The target was an OmpR/PhoB-type domain-containing protein.

Target sequence: MQDGEEQILKSILSFLSDTFEITLVEPEQSVKVDFPGLTIFPFERKVMVEGEEVSFTLHEFDLLLFLSSHPQQVFTKKQLYEAVWEDLPIHVDAKVECIISSIRKKLREYAAKEYIKTIWGVGYKFDPS

Starting minibinder sequence: MSLKRRVKLAIEYTTYIYNRLLEQLRQAEGRGDRREARRVRRALRTVAGILEILYGMRYRLAQ

Structure prediction before any mutation:
Amino acid sequence: MQDGEEQILKSILSFLSDTFEITLVEPEQSVKVDFPGLTIFPFERKVMVEGEEVSFTLHEFDLLLFLSSHPQQVFTKKQLYEAVWEDLPIHVDAKVECIISSIRKKLREYAAKEYIKTIWGVGYKFDPS
Amino acid sequence: MSLKRRVKLAIEYTTYIYNRLLEQLRQAEGRGDRREARRVRRALRTVAGILEILYGMRYRLAQ
Repeated sequence: MQDGEEQILKSILSFLSDTFEITLVEPEQSVKVDFPGLTIFPFERKVMVEGEEVSFTLHEFDLLLFLSSHPQQVFTKKQLYEAVWEDLPIHVDAKVECIISSIRKKLREYAAKEYIKTIWGVGYKFDPS
Repeated sequence: MSLKRRVKLAIEYTTYIYNRLLEQLRQAEGRGDRREARRVRRALRTVAGILEILYGMRYRLAQ
């Protein structure tokens, strides 16, 4: 059963990479999520900021990837927690706020652009413009 | 990396693709390019179908 699911997944990723030239100059190399000054390689768990590789923890990476996959969409802290953490929703606001702060600090070290915007009273959004 | 995590990442990537296609559609419609808008709508249907497959995989892997 899982061998069949594995093959389906590989076929989907190959199809997407070959068919849709939305984000890629080099579509045969690797799957990537690309914005001005920021490139994320989901399967390599690698993030490039203004040409420099920047190290992110697991939750930082997952949150950044989730947000960047939904540009301009506003998410509450609860929604972000549920998307990234697979456990009981304990200390939701503090955990999300801490991870967002850490992501912003790491991005700001290399880029002047602010990718993650706070929507006061609501949550956060990814705005790469 | 586990299959469950790889499916989660594929959903995020495929969602990113879907949102890029929506932006392309908006731009094609804004300039009146009906031929391009039709091509992008077909691509959107394909990517939506892929997302359905991936959601089904996620559901099965969660059981």

All structures and binding outcomes below were predicted by computer, and none was measured.

## Variant 1

Changing Y to R at binder position 16 reduced predicted binding. In the first helix, Y16 had rested against target V33, F35 and S69 and hydrogen-bonded to the backbone of D34. The variant could not be placed reliably on the target, but a flexible, charged arginine was probably a poor substitute for a ring on this largely nonpolar patch.

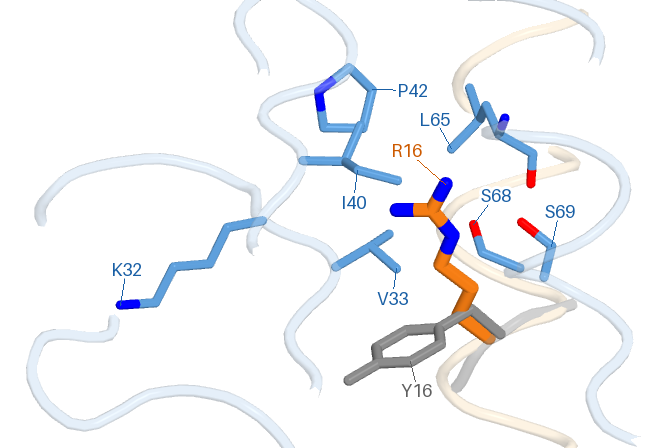
Y to R at position 16, overlaid on the parent pose near target V33, L65 and S69, with the old side chain gray, the new one orange and target residues blue. These views use one predicted model apiece and draw its polar contacts as dashes; the text counts only contacts that most of the models share.

## Variant 2

E to W at position 12, together with A to N at position 43, had a negative predicted effect. Binder E12 had lain against target L65 and F66, while A43, in the second helix, had touched target F20. No dependable complex emerged. Either the bulk of tryptophan or the polarity of asparagine could have been responsible.

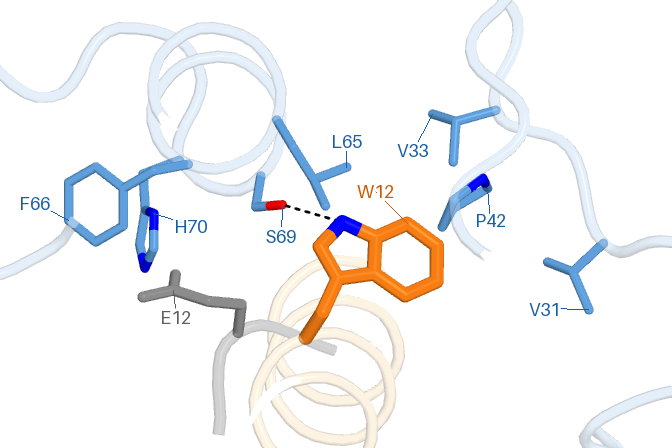
E to W at position 12, with target L65, F66, S69 and H70.

## Variant 3

L to V at position 3 was predicted to be very harmful. Near the start of the first helix, L3 had contacted target Q2, E5 and E6. Valine is shorter and less favorable in a helix, which may have mattered, although the variant's placement was uncertain and the old contacts did not explain so large a loss.

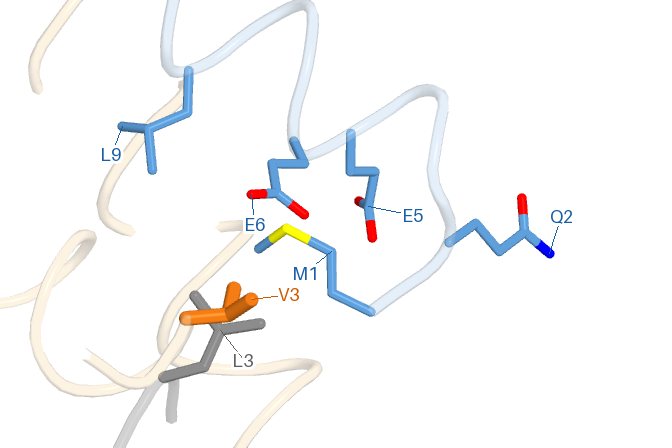
L to V at position 3, with target Q2, E5, E6 and L9.

## Variant 4

Predicted binding was reduced by Y to N at position 16 combined with N to D at position 19. The first change removed the ring that had covered target V33 and F35. Binder N19 had touched target P71 and hydrogen-bonded to the backbone of S69, and aspartate lacks its side-chain hydrogen-bond donor. Both changes were plausible causes, and the new contacts could not be established.

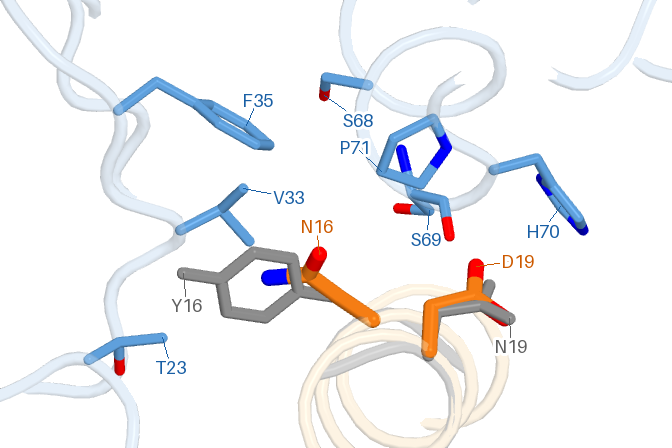
Y to N at position 16 and N to D at position 19, overlaid on the parent pose near target V33, F35, S69 and P71.

## Variant 5

Y to M at position 16 and L to H at position 54 greatly reduced predicted binding, leaving no trustworthy model of the complex. Besides losing the tyrosine ring and hydroxyl, the binder lost a second-helix leucine that had met target I12. A polar histidine may have suited that aliphatic neighbor poorly, but the two effects were not separable.

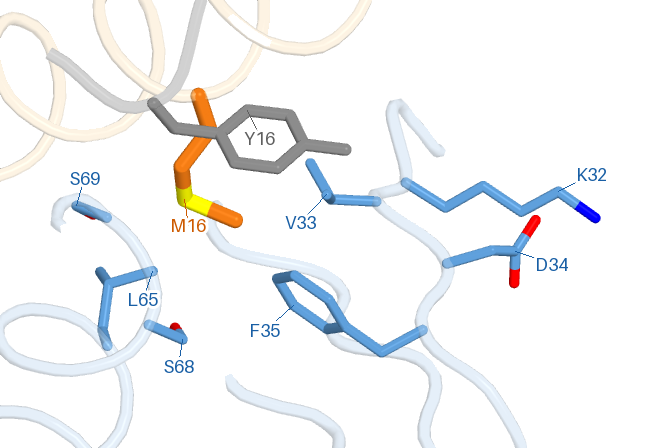
Y to M at position 16, with target V33, D34, F35 and S69.

## Variant 6

For E to N at position 12 with R to H at position 20, the predicted effect was negative. Binder E12 had contacted target L65 and F66, and binder R20 had reached target I22. Both replacements were shorter and may have covered these nonpolar residues less well, though the bound arrangement was too uncertain to tell.

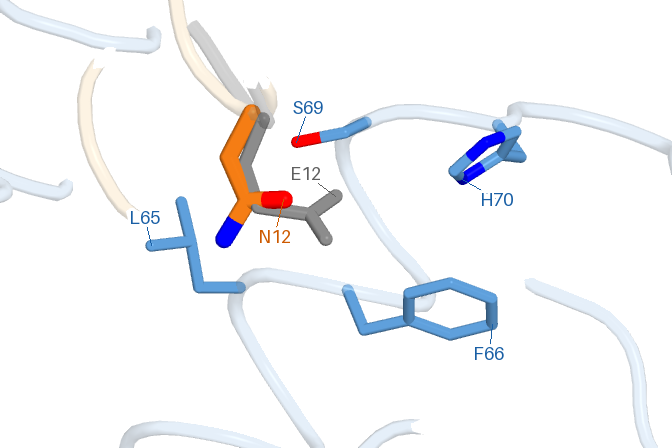
E to N at position 12, overlaid on the parent pose near target L65, F66, S69 and H70.

## Variant 7

The single change of K to M at position 8 had a strongly negative predicted effect. Binder K8 had hydrogen-bonded to the backbone of target A83. Methionine retains much of lysine's length but lacks its charged amino group, suggesting that the polar tip mattered. The variant had no well-defined position on the target, and the starting design remained the parent sequence.

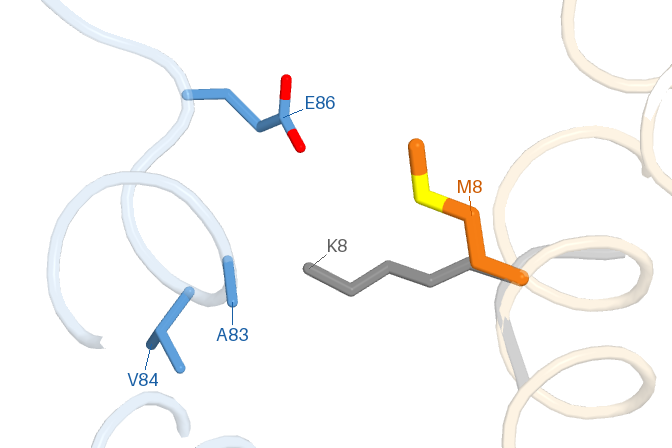
K to M at position 8, overlaid on the parent pose near target A83, V84 and E86.

## Variant 8

A to F at position 10, together with E to F at position 12, improved predicted binding. Binder A10 had only grazed target L9, L13 and F43, whereas F10 settled against these and I12, apparently filling unused hydrophobic space. Binder F12 kept the contacts with target L65 and F66 and the backbone hydrogen bond to S69, while replacing a charge with a nonpolar ring. Neither change was tested alone.

Elsewhere, binder K8 moved its hydrogen bond from the backbone of target A83 to that of V84 and gained a salt bridge with D62. Binder V7 met target L9, while binder M1 and I53 lost their contacts with target F43 and I12, respectively. This variant became the parent sequence.

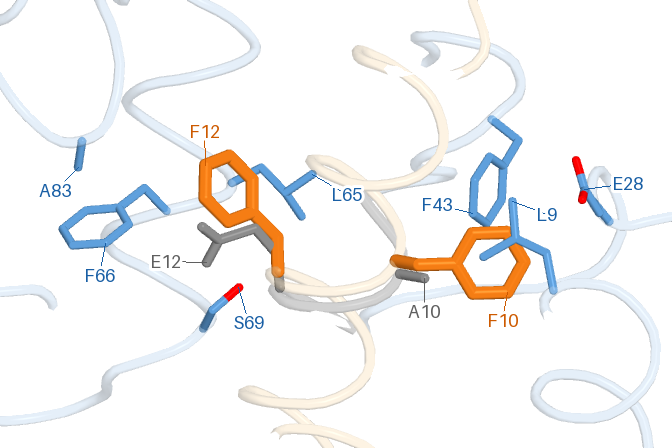
A to F at position 10 and E to F at position 12, with target L9, F43, L65 and F66.

## Variant 9

R to Y at position 5 and F to A at position 10 sharply reduced predicted binding. In the first helix, R5 had formed a salt bridge with target D62 and leaned on L58, while binder F10 had occupied the patch formed by target L9, I12, L13 and F43. No reliable complex was obtained. Emptying that patch, removing the charge, or both could have caused the loss.

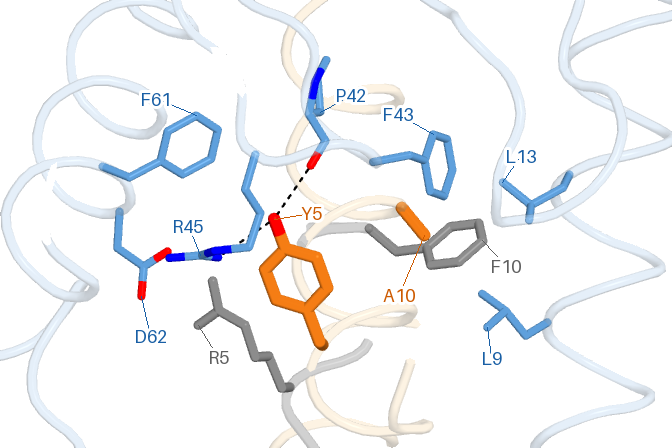
R to Y at position 5 and F to A at position 10, with target L9, L13, F43, R45 and D62.

## Variant 10

Changing T to S at position 15 was predicted to be very harmful. In the middle of the first helix, T15 had sat against target S69 and H70. Serine keeps the hydroxyl but lacks the methyl group, which may have supplied a close fit. With the variant's placement unresolved, the size of the effect remained unexplained.

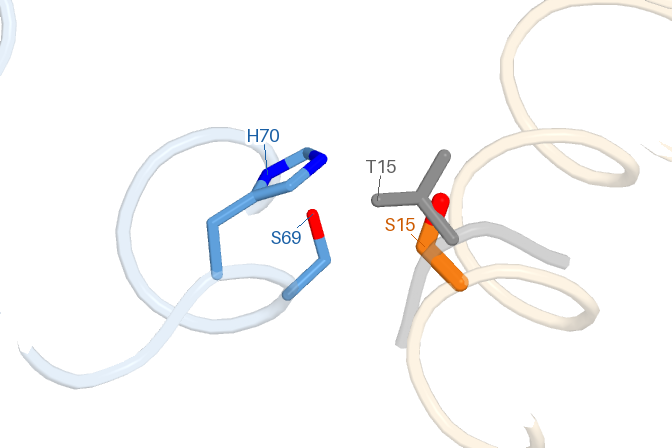
T to S at position 15, with target S69 and H70.

## Variant 11

With N to L at position 19 and Q to A at position 24, predicted binding was greatly reduced. Binder N19 had hydrogen-bonded to the backbone of target S69 and touched P71, whereas binder Q24 had no persistent target contact. Leucine's side chain cannot make that bond, so position 19 was the likelier cause, although it was not isolated and the new contacts were uncertain.

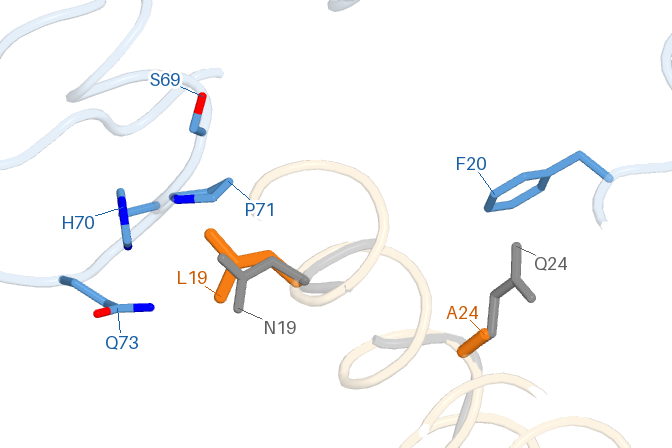
N to L at position 19 and Q to A at position 24, overlaid on the parent pose near target F20, S69, H70 and P71.

## Variant 12

I to L at position 17 had a positive predicted effect. In the first helix, I17 had contacted target F20, and leucine kept that contact while also reaching target L16. Since the two side chains have the same size, the gain plausibly came from branching that fitted this hydrophobic surface better, or from leucine's greater preference for helices. The change was carried into the parent sequence.

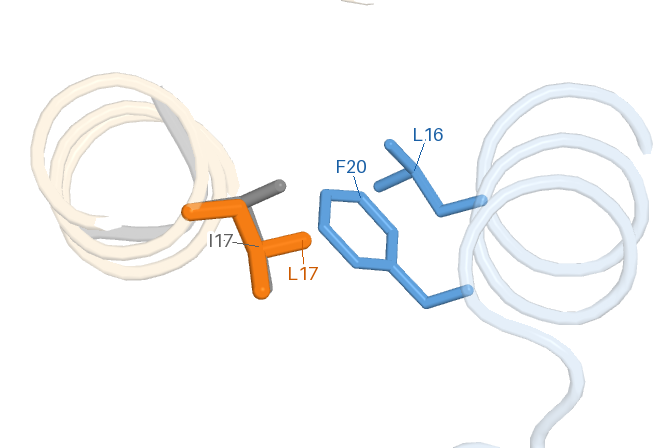
I to L at position 17, with target L16 and F20.

## Variant 13

V to T at position 7 and T to I at position 46 were together predicted to be very harmful. Binder V7 had touched target L9, while T46, in the second helix, no longer had a consistent target contact. Placing a hydroxyl against leucine may have been costly, but the complex was poorly defined and an effect of position 46 could not be excluded.

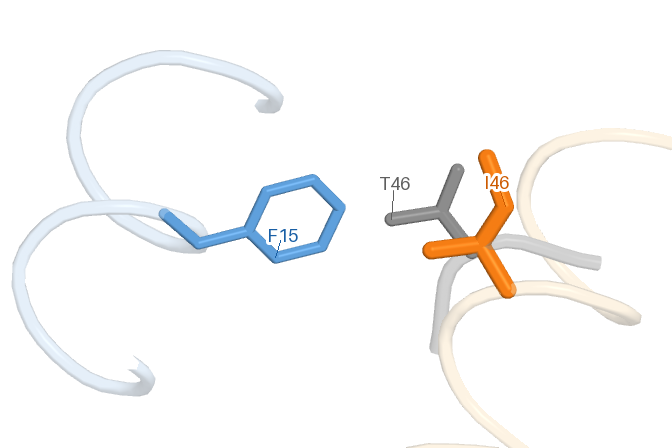
T to I at position 46, with target F15.

## Variant 14

Y to M at position 16, this time alone, greatly reduced predicted binding. Tyrosine had still contacted target V33, F35 and S69 and bonded to the backbone of D34, whereas the methionine variant yielded no convincing bound structure. Hydrophobicity alone thus appeared insufficient here, pointing to the ring, its hydroxyl or both.

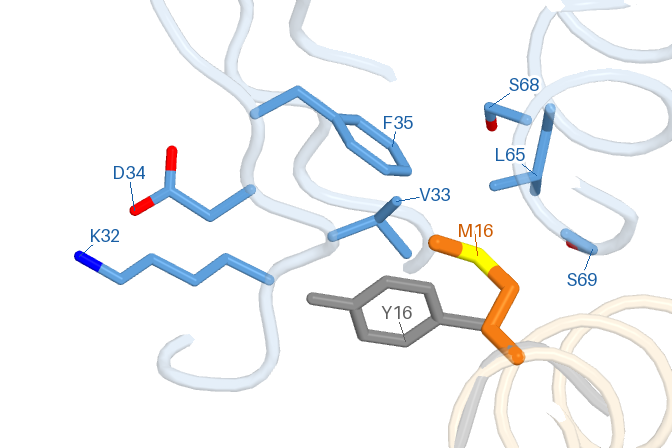
Y to M at position 16, overlaid on the parent pose near target V33, D34, F35 and S69.

## Variant 15

R to Y at position 5 and A to K at position 43 were together predicted to be helpful. Binder R5 had paired with target D62 but also lay near the like charge of target R45. Tyrosine hydrogen-bonded to both and lay against them and L58, probably relieving the repulsion. Binder K43 made fuller contact with target T19, which alanine had only brushed. In addition, binder K4 gained a salt bridge with target E86, and binder Y13 reached target V33 and P42.

Both changes entered the parent sequence, and their separate contributions were unknown. The result suggested that variant 9, which also carried Y5, had suffered mainly from losing F10.

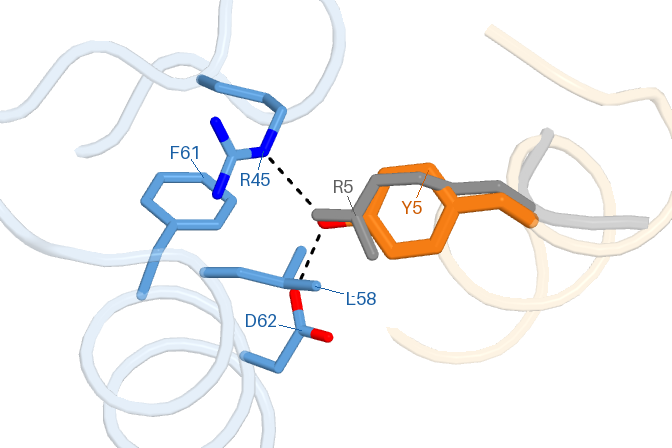
R to Y at position 5, with target R45, L58, F61 and D62.

## Variant 16

For Y to E at position 16, the predicted effect was strongly negative. The change removed the ring beside target V33 and F35 and the hydroxyl available to the D34 backbone. The variant could not be positioned with confidence, but a carboxylate would probably be costly to bury there. The parent sequence was retained.

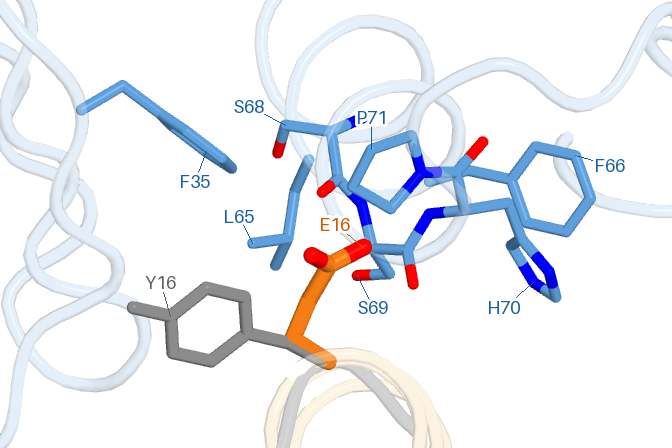
Y to E at position 16, overlaid on the parent pose near target F35, L65, S68 and S69.

## Final design and target preferences

The best design was variant 15: MSLKYRVKLFIFYTTYLYNRLLEQLRQAEGRGDRREARRVRRKLRTVAGILEILYGMRYRLAQ

It carried R to Y at position 5, A to F at position 10, E to F at position 12, I to L at position 17 and A to K at position 43. Its interface was confidently modelled, and predicted binding was greatly improved over the start.

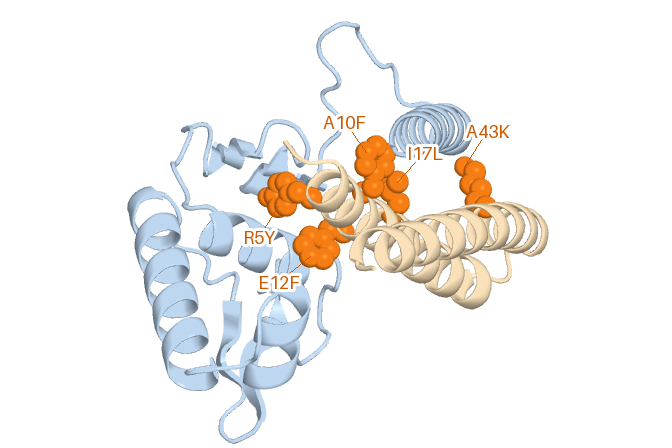
The final complex, with the target pale blue, the binder pale orange and side chains that differ from the start shown as orange spheres.

The predictions favored well-fitted nonpolar side chains along the binder's first helix: F10 against target L9, I12, L13 and F43, F12 against target L65 and F66, and L17 against target L16 and F20. Of the adopted changes, only L17 was tested alone. In the second helix, V47, I50, L54 and M57 extended this hydrophobic face, with K43 beside target T19.

Around this core, the favored design made specific polar contacts: Y5 with target R45 and D62, K8 with target D62 and the V84 backbone, and N19 with the target S69 backbone. Tyrosine was preferred at binder position 16, where it combined aromatic packing with a hydrogen bond, and arginine, methionine and glutamate each reduced predicted binding. The predictions also argued against removing the amino group of binder K8 or trimming L3 or T15, where even conservative changes were very costly.